Client: The target is a DUF4440 domain-containing protein from Actinomycetes.

Target sequence: MTDGDEGSVSDRPEIDTEVEAVVDRFFTAFTDGAEHTEAILTEVLLPEAVIVSAAGGLTVYDVRAFTEPRVALLRSGTLAGFREWRTEGRTGLFGDVAQHWRSYAKAWTQDGVERHGAGTKSLQLVRTSAGWRISAVLWDDERA

Starting nanobody: EVQLVESGGGLVQAGGSLRLSCVASGITEDDDAFAWYRQPPGNERDWVATISRKSGHYADSVKGRFTVSRDNAKNTLYLQMNSLEPEDTATYYCWDFLTDIWGQGTLVTVSS

Here is the predicted structure of the unmutated complex.
Amino acid sequence: MTDGDEGSVSDRPEIDTEVEAVVDRFFTAFTDGAEHTEAILTEVLLPEAVIVSAAGGLTVYDVRAFTEPRVALLRSGTLAGFREWRTEGRTGLFGDVAQHWRSYAKAWTQDGVERHGAGTKSLQLVRTSAGWRISAVLWDDERA
Amino acid sequence: EVQLVESGGGLVQAGGSLRLSCVASGITEDDDAFAWYRQPPGNERDWVATISRKSGHYADSVKGRFTVSRDNAKNTLYLQMNSLEPEDTATYYCWDFLTDIWGQGTLVTVSS
């Protein structure tokens, strides 16, 4: 038995599915191109969510400060065909809170050359009257 | 460790020109993508331009007036700003996509 293969076991499988769907929407926000990214991120993130990048140092964002540079970069055409997808992960649930640990991969074309990356995100979620929402995202990327 | 240091900001009269520099250090990917952003006083940060090794892309508000370029030998990015307007007054930031690191910013003030 390996930790990466099992994720959390839940007595509430329909809630597990709802949490996983919110996480999937977060990752597809970066795959559907810039047209949908902002709308999807606004839907799945709390307005007060805290977003922390450890990829090259420490950068802390609110939702708008996180979203705007990425939407602009995707719209610019600099990173053609950008996509990000989940690989291995697990969800833990208790009541109206959840945590999600998720490995991911990403790919894009830049100056005619395909690029790849990977990393891991730690996500915290809370159930609201409007459904499950992400309250925090932290991540680091694998180094080449 | 990646570091980005902007310079070249200052006070300029409307219609004038200014050249900003962003010196990048600790970067291991020659074909990284970089961007210029600006934050007007009391406003949110706006995208200005993006540069890869081969091409630049521009926000509509600066097309034809601003040019982004890079000098790989100096590991330096440039933003040439021409025909400056008071609305271009902002702190200008350099950003590295792969490392998600920002520079400290350099203030540009365009007087009427």

Consultant: Every structure and binding outcome here is a computer prediction, not a measurement.

Client: Numbering each chain sequentially, what does S52L+D100S do in the nanobody?

Consultant: It is predicted to be very damaging, leaving no reliable pose. Ser52 in CDR2 hydrogen-bonded to target Asp111, which leucine's side chain cannot do. Asp100 in CDR3 bonded to the target's Ser53, Thr59 and Tyr61 and formed a salt bridge with Arg70. Serine lacks that charge and reach, but either mutation could be responsible.

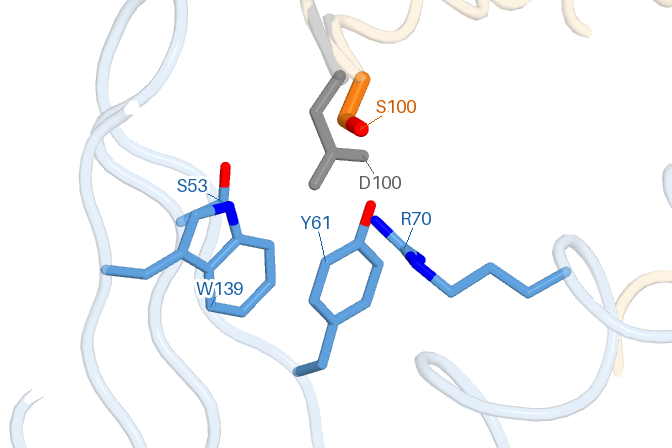
D100S overlaid on the earlier pose near target Ser53, Tyr61, Arg70 and Trp139, with the old side chain gray, the new orange and the target blue. These views use one predicted model apiece and draw its polar contacts as dashes; the discussion ignores those that don't recur across predictions.

Client: And H57E+W95V?

Consultant: That comes out far behind in the prediction. His57 in CDR2 bonded to the backbone of target Ser76, whereas glutamate rests against Ala72 in a shifted pose. Trp95 in CDR3 covered the target's Pro69, Arg70 and Leu73. Valine makes no lasting contact, probably being too small.

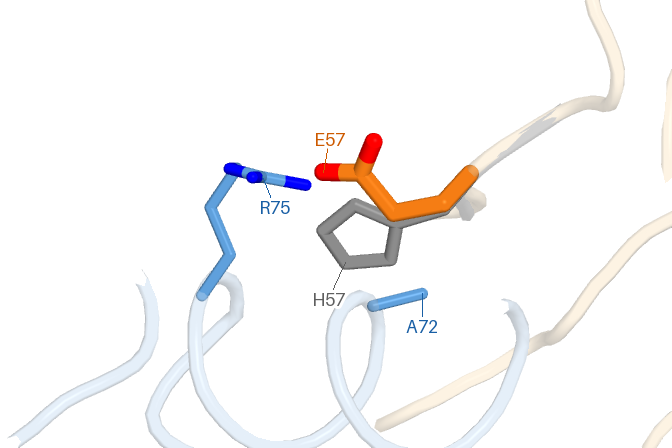
H57E near target Ala72 and Arg75, with the old binder overlaid on the new pose.

Client: What about W95F+I101H?

Consultant: It is predicted to weaken binding greatly, and no dependable pose emerges. Phenylalanine offers the target helix less surface than Trp95, while histidine puts a polar ring where CDR3's Ile101 lay against target Gly56 and Gly57. Either could disturb the fit.

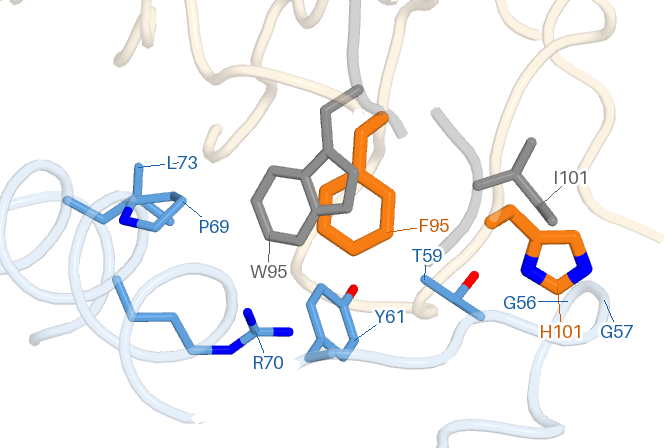
W95F+I101H near target Gly56, Gly57, Thr59, Tyr61, Pro69, Arg70 and Leu73.

Client: How does D32K+K54A fare?

Consultant: It falls far behind in the prediction. Asp32 in CDR1 made a backbone hydrogen bond to target Gln110, which lysine only grazes, and the positive charge may sit poorly near target Arg115. In CDR2, alanine gives up Lys54's contact with target Asp111. His57 also loses hold of target Ser76.

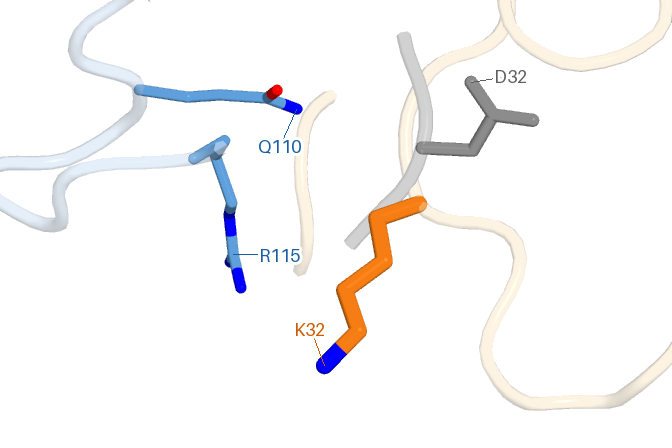
D32K near target Gln110 and Arg115.

Client: What happens with H57N+T99D?

Consultant: The pair is predicted to be tolerated, without gain, so the starting design remains the template. Asparagine preserves His57's bond to the backbone of target Ser76. In CDR3, aspartate loses Thr99's backbone bond to target Gly56, with no apparent net cost.

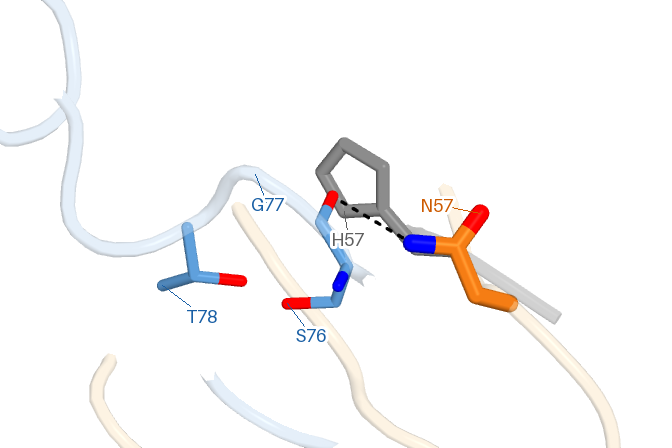
H57N near target Ser76, Gly77 and Thr78.

Client: And R53G+H57N+F97N?

Consultant: That is predicted to be severely damaging, with no credible pose. Phe97 in CDR3 nestled among the target's Leu73, Leu79, Phe82 and Trp108, a hydrophobic pocket ill suited to asparagine. Glycine may also loosen CDR2, where Arg53's backbone bonded to target Asp111. H57N, tolerated in the previous round, is the least likely cause.

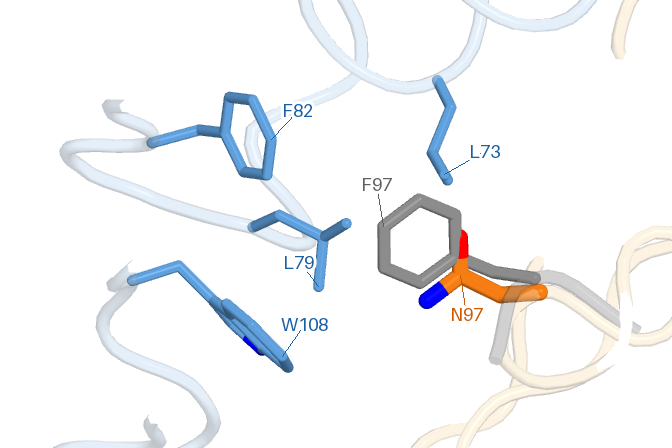
F97N near target Leu73, Leu79, Phe82 and Trp108.

Client: What does D31F+D32F+W95L do?

Consultant: It is predicted to weaken binding sharply. Phe31 skims target Gln110 where Asp31 had no stable contact, and Phe32 trades the Gln110 bond for contact with target Thr78 and Leu79. Leu95 loses tryptophan's helix contacts, and the pose shifts. Position 95 seems to need a large ring, though it never changes alone.

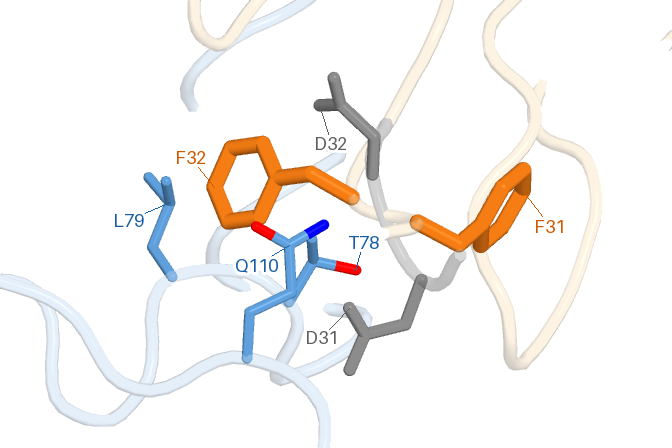
D31F+D32F near target Thr78, Leu79 and Gln110, with the old binder overlaid on the new pose.

Client: How about S52T+T99S?

Consultant: This comes out ahead in the prediction and becomes the template. Thr52 keeps the hydrogen bond to target Asp111 and adds contact with Gln110, plausibly through its extra methyl. Ser99 keeps the backbone bond to target Gly56. Binder Val2 and Ser55 gain bonds to Gly56 and Asp111 respectively, while Arg53 and His57 lose theirs.

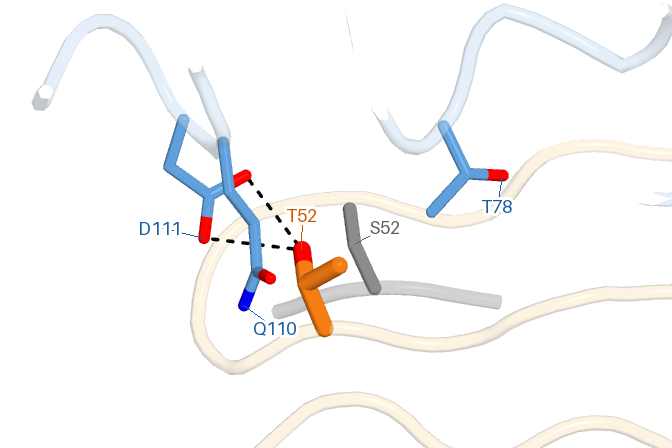
S52T near target Thr78, Gln110 and Asp111.

Client: And D30S+D32S+R53N?

Consultant: It is predicted to strengthen binding, and becomes the new template. Asp30 only brushed target Arg115, so serine sacrifices little. Ser32 gives up the template's bond to target Gln110 and salt bridge to Arg115, but binder Asp31 takes over both partners. Asn53 restores the backbone bond to target Asp111 and removes a positive charge near Arg115, which may help.

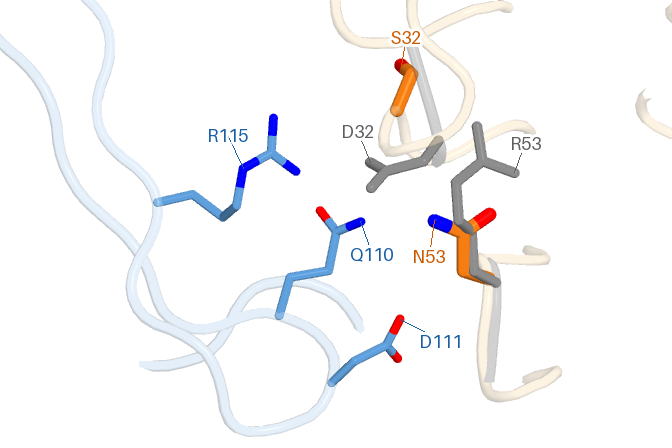
D32S+R53N near target Gln110, Asp111 and Arg115.

Client: What follows from D31Q+S99I?

Consultant: The variant comes out behind in the prediction. Neutral Gln31 keeps the backbone bond to target Gln110 but loses Arg115, salt bridge included. Ile99 still bonds to target Gly56, yet its bulk may unsettle its neighbors, since binder Phe97 loses target Trp108 and binder Val2 its bond to Gly56.

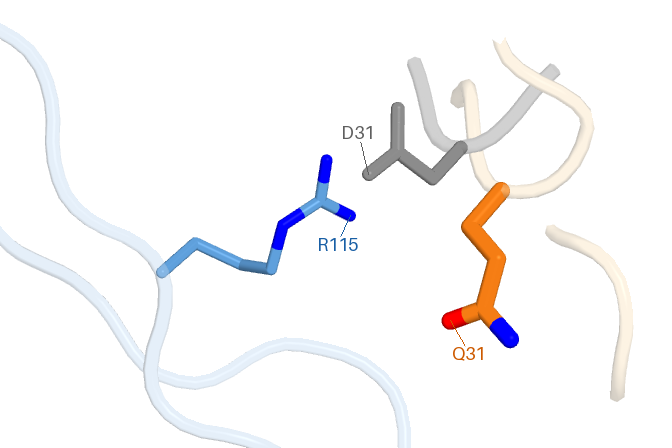
D31Q near target Arg115.

Client: What about T50S+N53S?

Consultant: It is predicted to be advantageous and is carried forward as the template. Thr50 in CDR2 simply leaned on target Thr78. Serine adds a hydrogen bond, perhaps because its hydroxyl turns more freely. Binder Ser53 retains the backbone bond to target Asp111.

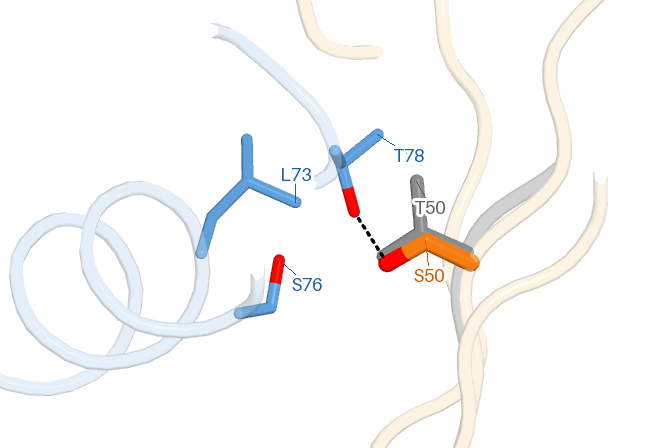
T50S near target Leu73, Ser76 and Thr78.

Client: And K54L+H57D?

Consultant: Together they are predicted to weaken binding. Leu54 keeps lysine's contacts with target Asp111. His57 lay against target Gly77 and Thr78 and bonded to the Gly77 backbone. Aspartate instead bonds to Thr78, and binder Ser50 loses its bond there, suggesting competition for that partner.

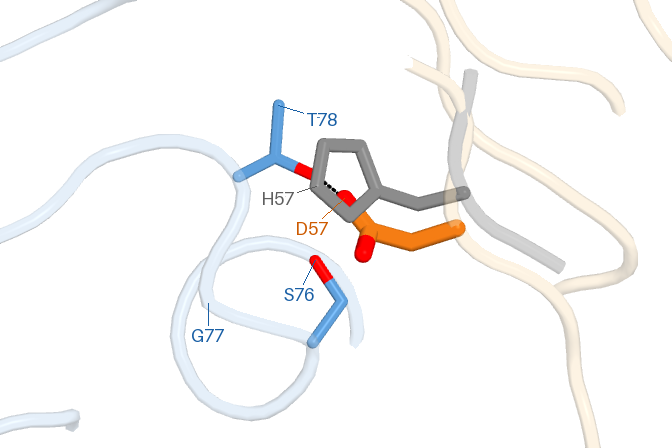
H57D near target Ser76, Gly77 and Thr78.

Client: How does K54E+H57F compare?

Consultant: It comes out about level in the prediction, so the template stays. Glu54 keeps its backbone bond and contact with target Asp111 despite their like charges. Phe57 loses histidine's hydrogen bond but still covers target Gly77 and Thr78. Neither lysine's charge nor that bond appears essential.

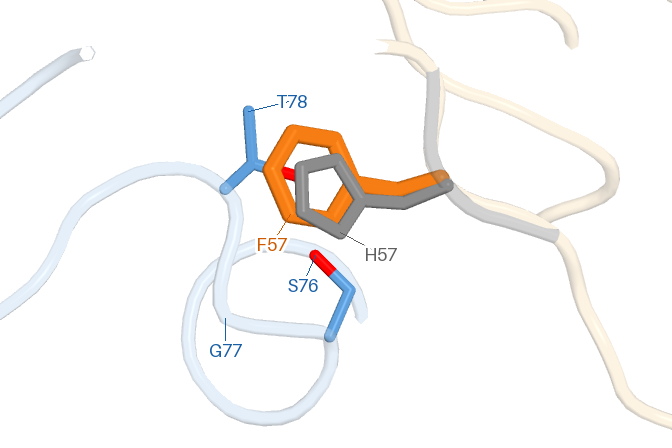
H57F near target Ser76, Gly77 and Thr78.

Client: What of D31L+F34V+S53P?

Consultant: That is predicted to be highly damaging. Leu31 loses aspartate's links to target Gln110 and Arg115. Pro53 loses the bond to target Asp111, possibly because proline has no backbone NH and stiffens the loop. CDR1 position 34 has no lasting target contact before or after, so contacts cannot explain any part it plays.

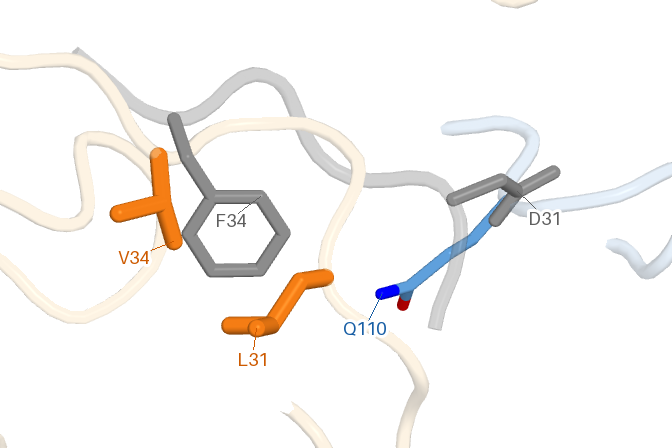
D31L+F34V near target Gln110, with the old binder overlaid on the new pose.

Client: And S53A+H57N?

Consultant: They are predicted to be tolerated, leaving the template unchanged. Ala53 keeps the backbone bond to target Asp111, which needs no hydroxyl. Asn57 only brushes target Ser76, Gly77 and Thr78, so histidine's closer fit seems dispensable.

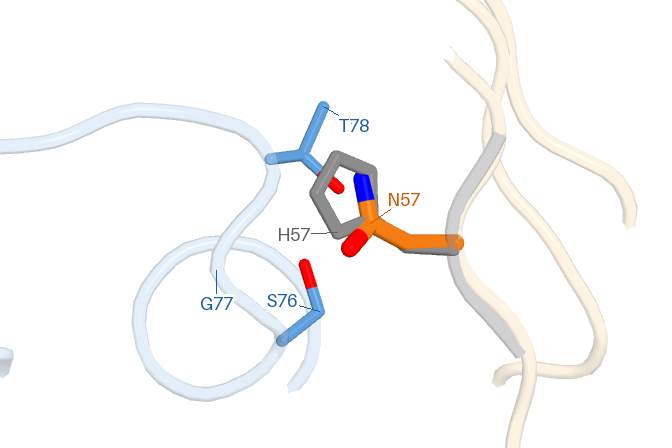
H57N beside target Ser76, Gly77 and Thr78.

Client: What does A33G+D100Q do?

Consultant: It lands far behind in the prediction, without a trustworthy pose. Ala33 in CDR1 had only glancing contacts, though glycine could make the loop floppier. Glutamine is longer than Asp100 and cannot form its salt bridge with target Arg70. That is the likelier cause, but the pairing leaves it uncertain.

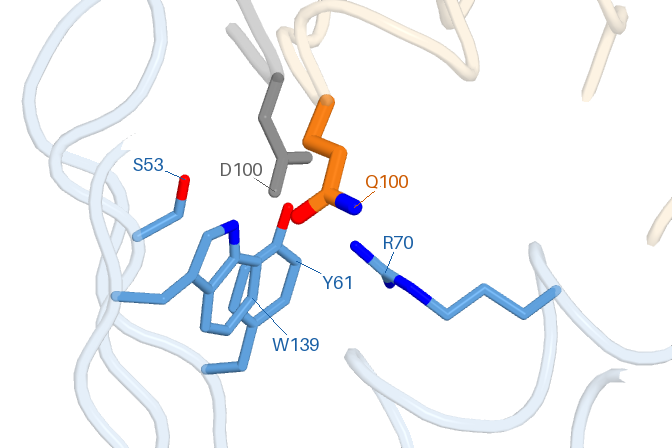
D100Q near target Ser53, Tyr61, Arg70 and Trp139.

Client: Which design is best overall?

Consultant: The template carrying D30S+D32S+T50S+S52T+R53S+T99S. It comes out far ahead of the start in the prediction, with a confidently modelled interface.

Final sequence: EVQLVESGGGLVQAGGSLRLSCVASGITESDSAFAWYRQPPGNERDWVASITSKSGHYADSVKGRFTVSRDNAKNTLYLQMNSLEPEDTATYYCWDFLSDIWGQGTLVTVSS

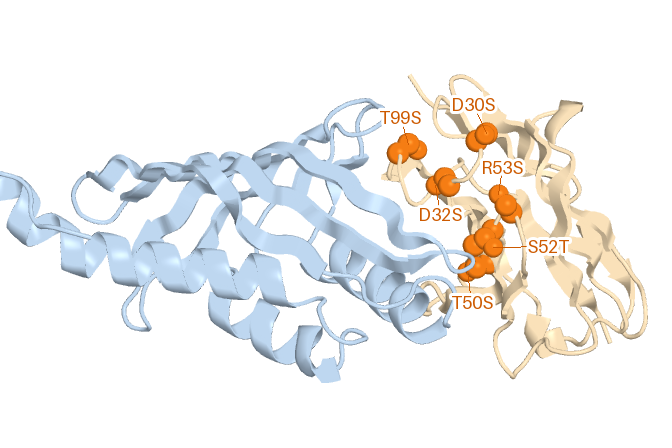
The final complex, with the target pale blue, the binder pale orange and side chains that differ from the start as orange spheres.

Client: So what does this target want from a binder?

Consultant: The predictions favor an aromatic CDR3, with Trp95 against target Arg70 and Leu73 and Phe97 in the hydrophobic pocket, plus Asp100 pairing with Arg70 and bonding to Tyr61. Framework Tyr37, Glu44 and Trp47 support the same target helix, though they go untested.

They also favor an acid at binder position 31 for target Arg115, and small hydroxyl side chains at 50 and 52 for target Thr78 and Asp111. Binder positions 53 and 99 bond through their backbones and suit small residues, while 54 and 57 accept some variety.

They argue against shrinking Trp95, making position 97 polar, neutralizing Asp31 or Asp100, and placing lysine at 32, proline at 53 or an acid at 57. Since the mutations always come in groups, each of these preferences is an inference.